# Binder variants against the Streptomyces OLD protein-like TOPRIM domain-containing protein

Target, OLD protein-like TOPRIM domain-containing protein from Streptomyces: MLARRSILVEGPSDELVIQRAHMDTRGGTLPVENGIDIINVRGLSFKRFLDIAQLLPQNLVAVVTDNDGKDASDVKQRYASYTAHPNITVHVGEDATFKTLEPQLFKVNDRATMNAALGQSFTSDDDLLDYMKKHKTDCALAIFQSDQAINMPEYIKEAVDAVS

Starting binder, a minibinder: QSSERLDKLLDLMTERMRELVEIAESGSPAEKEKARELLKKFKEYFRKFKRRELSEEEQEEFWDVFSFARALFLHYLAQ

The two are predicted to dock like this:
Amino acid sequence: MLARRSILVEGPSDELVIQRAHMDTRGGTLPVENGIDIINVRGLSFKRFLDIAQLLPQNLVAVVTDNDGKDASDVKQRYASYTAHPNITVHVGEDATFKTLEPQLFKVNDRATMNAALGQSFTSDDDLLDYMKKHKTDCALAIFQSDQAINMPEYIKEAVDAVS
Amino acid sequence: QSSERLDKLLDLMTERMRELVEIAESGSPAEKEKARELLKKFKEYFRKFKRRELSEEEQEEFWDVFSFARALFLHYLAQ
């Protein structure tokens, strides 16, 4: 029980995407089948969970967070005292122009793939991205369920690998 | 593929509801109250989710309850 592997997220869309990313690379299994918990901190600071994690070196913990328009290295620096502990990693979307999960997903998948996954037919990238931002959980579920080959952003794949 | 992934997700939702039931039966008074509140919403929304009957507002709350339930259970176990 105390020797757990955890991925910390800020919302259900992040969770659904990570669930799919794990299934794609781990033989169709959910994280929980491999002893990995996905924990939505729900507006609490990641640091409350990381305070505990730094005291439990057997527990692998990966943070997944947005850059929100900041340099990813600056975002990671906020957690430098925690990542000094080898059991803790922080994974941040690269490239500050892609601020959140939705643009990061669209960055690595072309419009045709995204339309097919979402059951949509947008002819404009901006319209598709606006749709994803307005319907975050519906889009995350559609991506989770999709038979399309979905490319995952590197920071998502890195987080799954870090606790596996 | 698609149906297999959805089936696994539905199983995960069921597991998280069982975890809330355990908190509702065995937690502290504050934990029991919170778990019962979440469980009532989760059961109603899960039924609607399977029938594709969730409103836009209900979907947001459903996914929030789904995602938070695991955090509450891990907090309960740590005691």
């Amino acid at each position: 029980m105390l020797a757990r592997r955890s991925i910390l997220v800020e919302g259900p869309s992040d969770e659904l995407v990570i669930q799919r990313a794990h299934m794609d690379t781990r033989g169709g299994t959910l994280p929980v089948e491999n002893g990995i918990d996905i924990i939505n901190v729900r507006g609490l600071s990641f640091k409350r969970f990381l305070d505990i994690a730094q005291l439990l070196p057997q527990n692998l913990v990966a943070v997944v967070t947005d850059n929100d328009g900041k340099d990813a290295s600056d975002v990671k620096q906020r957690y430098a005292s925690y990542t000094a502990h080898p059991n803790i990693t922080v994974h941040v979307g690269e490239d500050a122009t892609f601020k959140t999960l939705e643009p990061q997903l669209f960055k690595v998948n072309d419009r045709a793939t995204m339309n097919a996954a979402l059951g949509q037919s947008f002819t404009s990238d901006d319209d598709l991205l606006d749709y994803m931002k307005k319907h975050k959980t519906d889009c995350a579920l559609a991506i989770f369920q999709s038979d399309q080959a979905i490319n995952m952003p590197e920071y998502i794949k890195e987080a799954v690998d870090a606790v596996s | 593929q698609s149906s297999e992934r959805l089936d696994k997700l539905l199983d995960l939702m069921t597991e998280r509801m069982r975890e809330l039931v355990e908190i509702a039966e065995s937690g502290s008074p504050a934990e029991k109250e919170k778990a019962r509140e979440l469980l009532k919403k989760f059961k109603e929304y899960f039924r609607k989710f399977k029938r594709r009957e969730l409103s836009e507002e209900e979907q947001e709350e459903f996914w929030d309850v789904f995602s938070f339930a695991r955090a509450l259970f891990l907090h309960y176990l740590a005691q």

Everything below, structures and effects alike, is computed by a structure prediction model; nobody has measured binding for any of these designs.

## Helix 1 along the target's F144–D147 stretch and L30

The first variant carries R5V and R16Q, both on the binder's helix 1. It ranks far worse than the starting design, which remains the current lead. In that design R5 lies against the target's R20, M23 and F144, its side chain H-bonds to the backbone of F144, Q145 and S146, and it forms a salt bridge with D147. R16 pairs with the target's E15. The model gives no trustworthy placement for the variant, so its new contacts can't be read. Valine and glutamine carry no charge, so neither salt bridge can be replaced, which probably contributes.

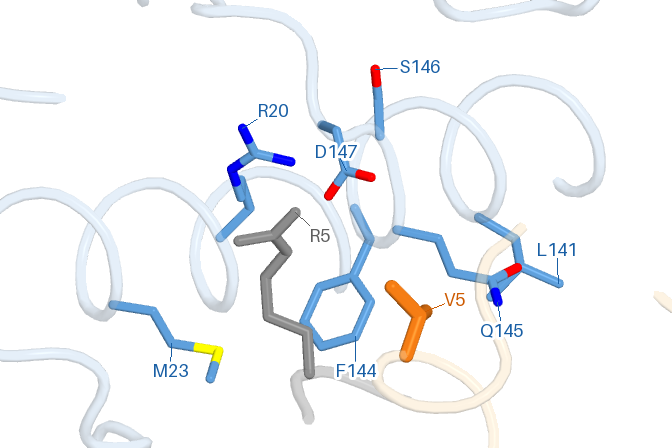
Close-up of R5V laid onto the earlier design's pose, with the old side chain in gray, the new one in orange and target residues including R20, F144 and D147 in blue. Here and below, any dashes link polar atoms that lie close in one sampled model; the text goes by what most predictions agree on, which may be fewer bonds.

The next variant combines Q1N, in the loop before helix 1, with L12S on the helix. It scores about level with the current lead, which is kept. L12 rests against the target's L30, while the smaller, polar S12 only reaches its edge; residue 1 grazes D147 either way. R16 loses its salt bridge with the target's E15, but R52 gains an H-bond to Q145 and E56 one to the backbone of T137. These gains may offset the losses.

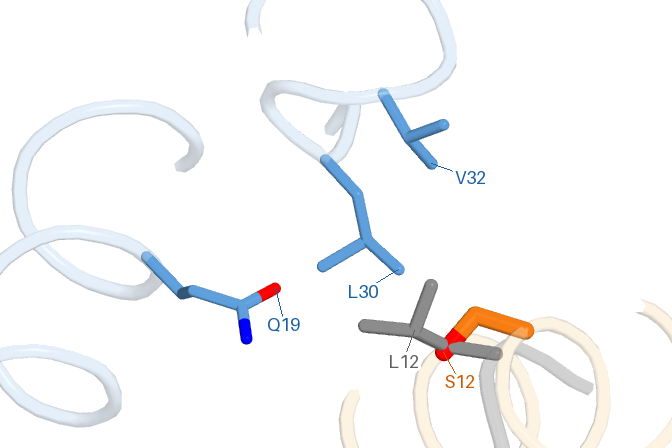
Close-up of L12S with the target's Q19, L30 and V32.

## Helix 1 and helix 3 together

R5K on helix 1 is now paired with R70E on helix 3. The modelled interface deteriorates, and the lead stays as it was. K5 still lies against R20, M23 and F144, and adds Q145, but loses R5's H-bonds and its salt bridge with D147. R70 forms a salt bridge with the target's D37; E70 instead puts a negative charge beside that negative residue. Repulsion there is a likely part of the decline, though K5 can't be ruled out as a cause.

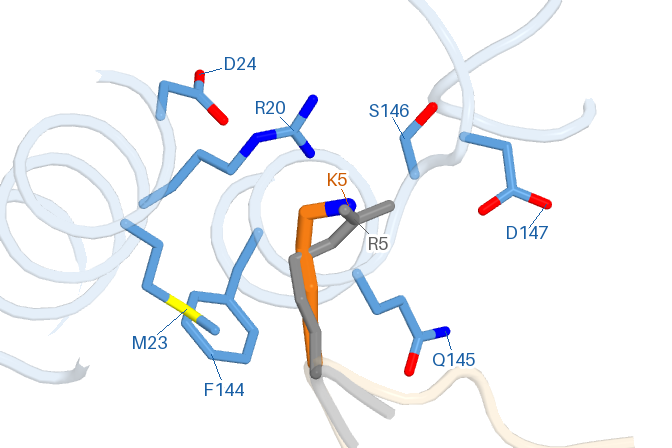
Close-up of R5K with target residues including R20, M23, F144 and D147.

K8Y on helix 1 comes with A71I on helix 3. This variant ranks worse and is not carried forward. K8 sits against M23 and L30 and forms a salt bridge with the target's E33. Y8 keeps both neighbors, adds P31 and H-bonds to Q19, but an uncharged tyrosine can't renew the salt bridge, which may be costly. I71 reaches R42 and L44, where A71 only skims I39 and N40. The two effects can't be separated.

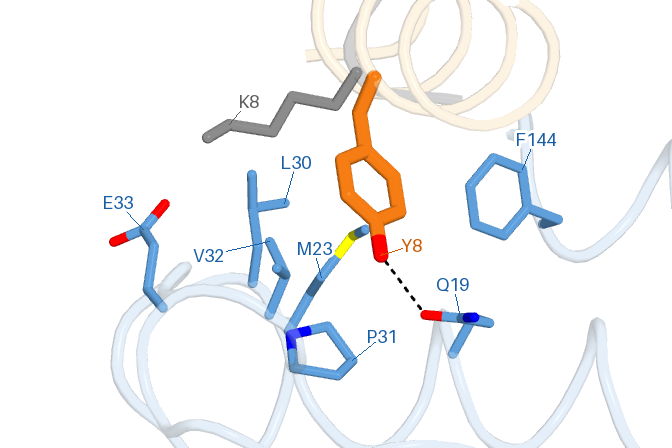
Close-up of K8Y with target residues including Q19, M23, L30 and E33.

## F49 on helix 2 and D64 on helix 3

The next pair is F49M on helix 2 and D64I on helix 3. Together they are predicted to destabilize the complex strongly, so the lead is unchanged. F49 lies against the target's L141, and M49 finds no lasting partner. D64 forms a salt bridge with R42; I64 still touches R42, and P12 as well, but has no charge to offer. Either loss could matter, and this variant doesn't say which weighs more.

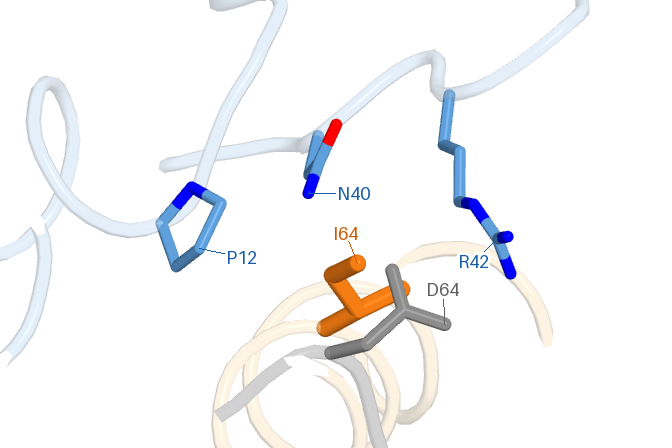
Close-up of D64I with the target's P12, N40 and R42.

D64R is tried with E56I, also on helix 3. The variant is inferior by the score, and the lead holds. R64 gives up the salt bridge with R42 and merely skims P12, as expected when a positive side chain replaces a negative one beside an arginine. Position 56 stays at the edge of H135 with either residue, so the contacts point more toward D64R, without proving it.

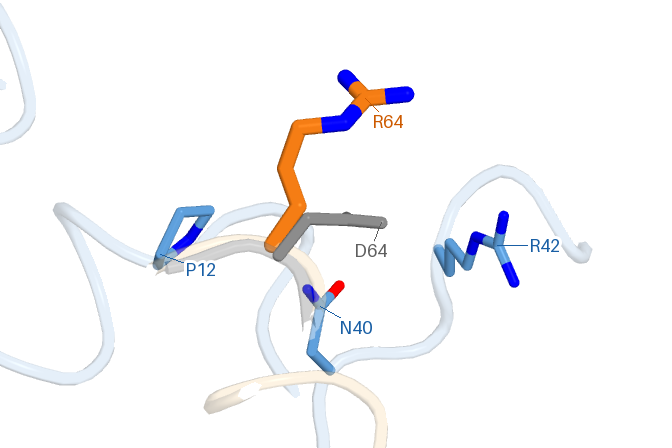
Close-up of D64R with the target's P12, N40 and R42.

F49G and F68V, on helices 2 and 3, form the next variant. It ranks far worse, and the lead is retained. F49 rests against L141, whereas F68 has no consistent target contact at this stage. The model can't place this variant reliably either. Glycine has no side chain to cover L141, a plausible reason for the drop, but F68V was changed at the same time.

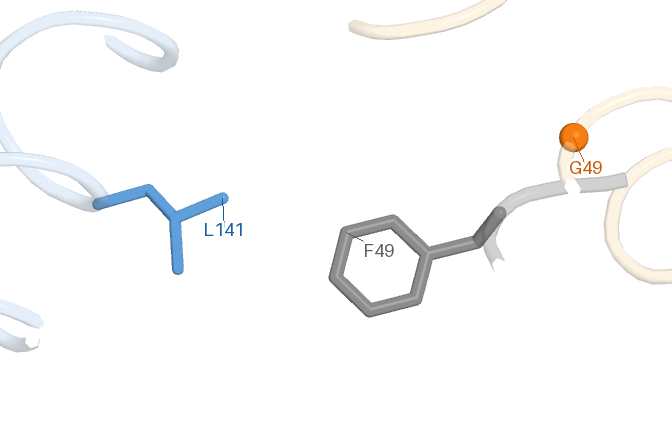
Close-up of F49G laid onto the earlier design's pose, with the target's L141.

## Positions 5 and 8 on helix 1

K8V is combined with E56Y on helix 3. The combination is predicted to be highly damaging and is dropped. V8 still touches L30 but loses M23 and the salt bridge with E33, since valine is shorter and uncharged. Y56 gains an H-bond to the backbone of K134. Meanwhile R5 loses its H-bonds to the backbone of F144 and Q145, so the damage spreads beyond the mutated residues.

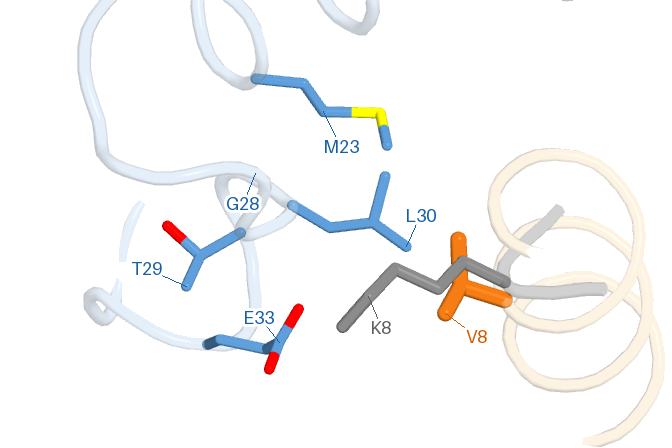
Close-up of K8V with target residues including M23, L30 and E33.

R5K returns, this time with R16T, also on helix 1. The modelled interface improves, and this variant becomes the current lead. K5 again lies against R20, M23, F144 and Q145 without R5's H-bonds or salt bridge. T16 has no lasting contact, so R16's salt bridge with the target's E15 is gone, but binder R70 now forms one with that same residue. That exchange may keep the charge pairing intact; which mutation brings the gain is unresolved.

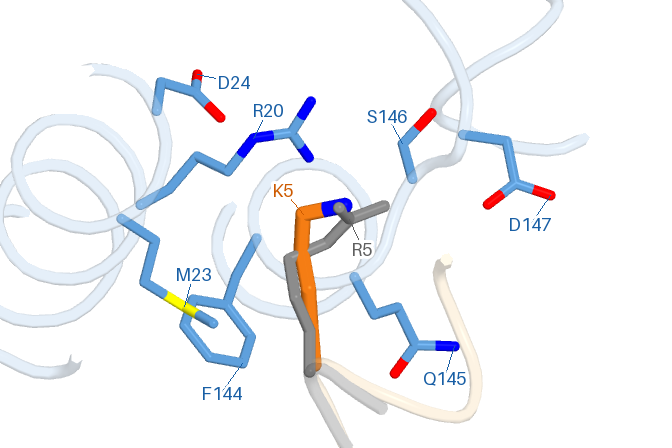
Close-up of R5K with target residues including R20, M23, F144 and D147.

K5F and K8R then change both positions in the new lead. The result ranks far worse, and the lead is kept. K5 had been lying against R20, M23, F144 and Q145, and K8 against L30 with a salt bridge to E33. The model offers no reliable pose, so the contacts can't explain the drop. R8 keeps the positive charge and F5 does not, which makes K5F the likelier suspect, though only by inference.

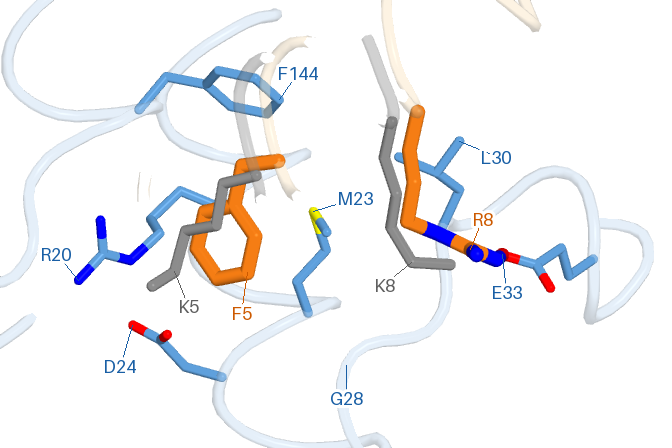
Close-up of K5F and K8R with target residues including R20, L30, E33 and F144.

## Positions 15, 56 and 63

The next variant joins E15R on helix 1 to E56N on helix 3. It is superior by the score and becomes the current lead. The visible changes are small: binder residue 15 goes from no lasting contact to the edge of V32, position 56 moves from the edge of H135 to that of D138, and Q1 now rests against D147. Swapping a negative side chain for a neutral one near D138 might help, but the contacts don't really account for the gain.

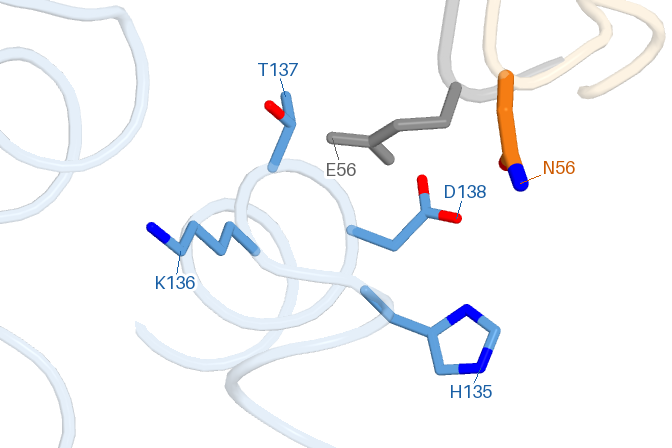
Close-up of E56N with the target's H135, K136, T137 and D138.

W63M and H75N both fall on helix 3. The variant ranks about the same as the lead, which remains in place. W63 lies against P12, L16 and T137; the smaller M63 keeps P12 and L16 but loses T137. N56 partly fills in, with side-chain H-bonds to the backbone of T137 and D138, while Q1 lets go of D147. Position 75 has no lasting contact before or after. Methionine is still nonpolar, which may be enough here.

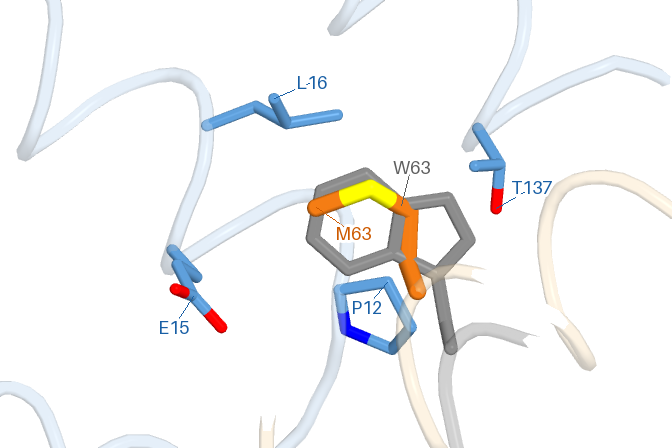
Close-up of W63M with the target's P12, E15, L16 and T137.

W63M is tested again, now with A71V. Once more the score is essentially unchanged, and the lead stays. M63 retains P12 and L16 and loses T137, with the same new H-bonds from N56. V71 touches I39, where A71 has no lasting contact. That extra nonpolar contact brings no visible benefit.

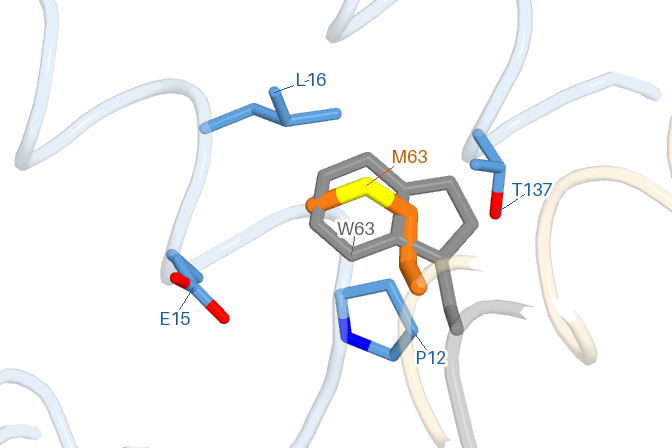
Close-up of W63M with the target's P12, E15, L16 and T137.

## The N-terminal end and neighboring loop

S2I on helix 1 is paired with F68A on helix 3. The pair is predicted to be tolerated, with no real change in rank and no new lead. S2 touches Q145 and its backbone H-bonds to D147; I2 has neither contact. F68 lies against R42 in this lead, and the much smaller A68 only brushes it. These contacts seem to contribute little to the prediction.

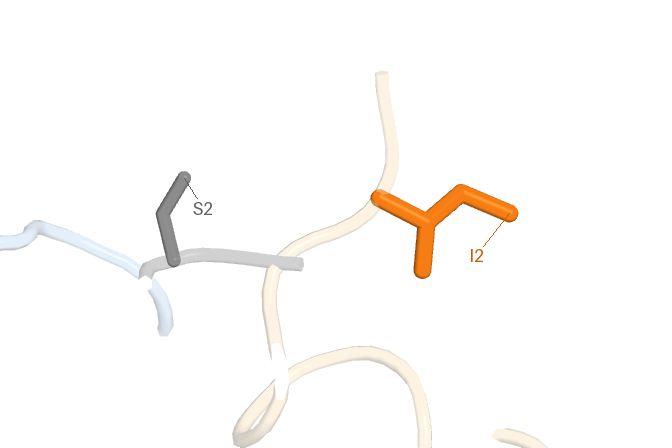
Close-up of S2I, with the old binder laid onto the new pose and no target residue close enough to be drawn.

S2I appears again, with D7Q, also on helix 1. The score is practically the same, so the lead is kept. I2 again loses Q145 and D147, and Q1 loses D147 too. Position 7 has no lasting target contact with either residue, which fits the lack of effect.

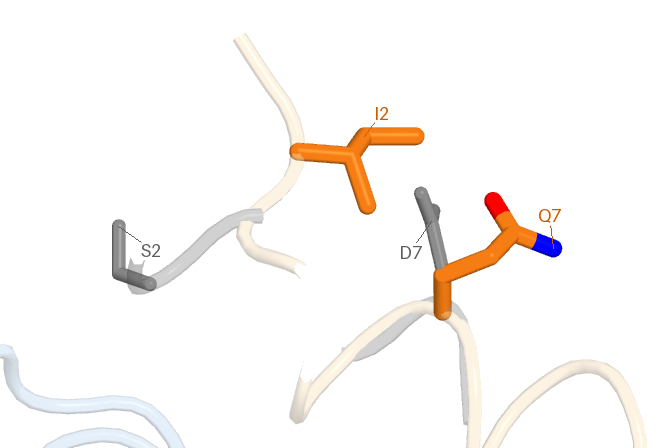
Close-up of S2I and D7Q, with the old binder laid onto the new pose and no target residue close enough to be drawn.

Q1H and R52G alter two loop positions. The ranking barely moves, and the lead remains. Q1 rests against D147, while H1 only grazes Q145 and D147. R52 merely skims Q145, and G52 touches nothing, so there was little to lose.

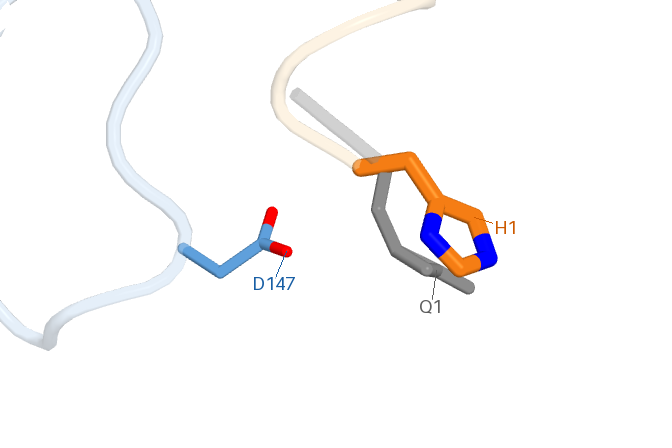
Close-up of Q1H with the target's D147.

## Helix 3 beside T137 and D138

R15V on helix 1 joins Q59H on helix 3. The modelled interface deteriorates, and the lead is not replaced. H59 keeps the contact with T137 and the H-bond to D138, so its own contacts don't explain the decline. V15 loses the slight touch on V32. Away from both mutations, D64 loses its salt bridge with R42, a more likely reason for the lower rank.

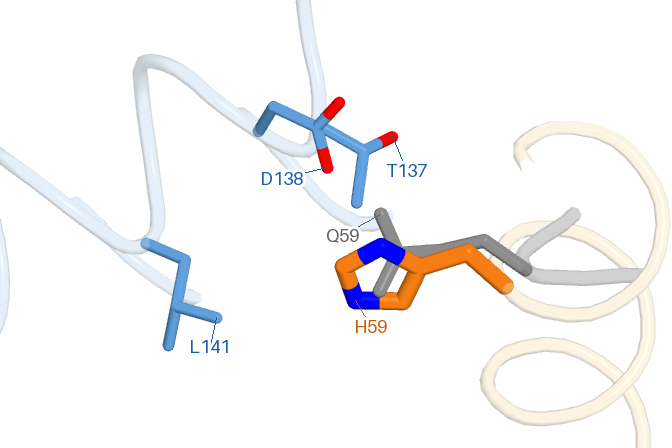
Close-up of Q59H with the target's T137, D138 and L141.

## The overall best design

The best design is the lead that entered this last comparison. It differs from the start by R5K, E15R, R16T and E56N, and ranks far better, with a confidently predicted interface.

Final binder: QSSEKLDKLLDLMTRTMRELVEIAESGSPAEKEKARELLKKFKEYFRKFKRRELSNEEQEEFWDVFSFARALFLHYLAQ

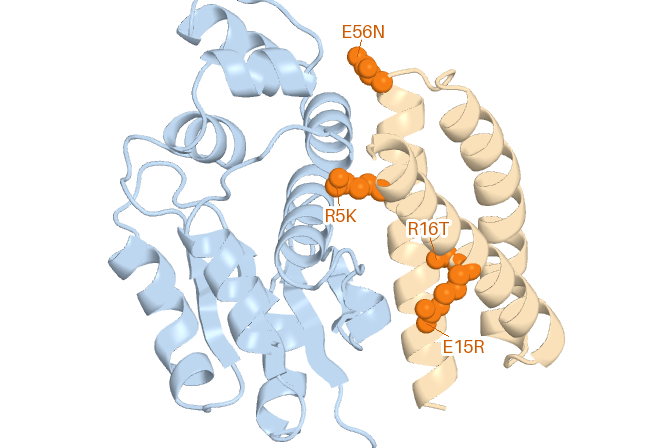
The whole final complex, with the target in pale blue, the binder in pale orange and the side chains that differ from the start as orange spheres.

## What this target wants from a binder

The predictions favor charges matched to the target's own. At position 8, a lysine facing E33 is the safest choice: tyrosine, valine and even arginine all appear in worse variants, each alongside another mutation. At position 64, an aspartate facing R42 is favored, as isoleucine and arginine both accompany losses. R70 suits the acidic D37 and E15, and the one glutamate tried there comes with a decline.

Position 5 wants a long, positive side chain near F144 and Q145. Lysine appears in one worse variant, beside R70E, and in one better one; valine and phenylalanine appear only in variants that rank far worse.

F49 should stay large and aromatic against L141, since methionine and glycine both coincide with large drops. Position 63 is more forgiving: methionine is tolerated twice in place of tryptophan. L12, S2 and F68 also accept at least one substitution without a clear penalty, although F68V occurs in a failed pair.

Position 56 does best as asparagine in these tests, while isoleucine and tyrosine come with losses. Arginine at 15 arrives with that same gain, so the credit is shared. Above all, the predictions advise against removing or reversing a charge that already has a partner on the target, unless another residue can take over the pairing.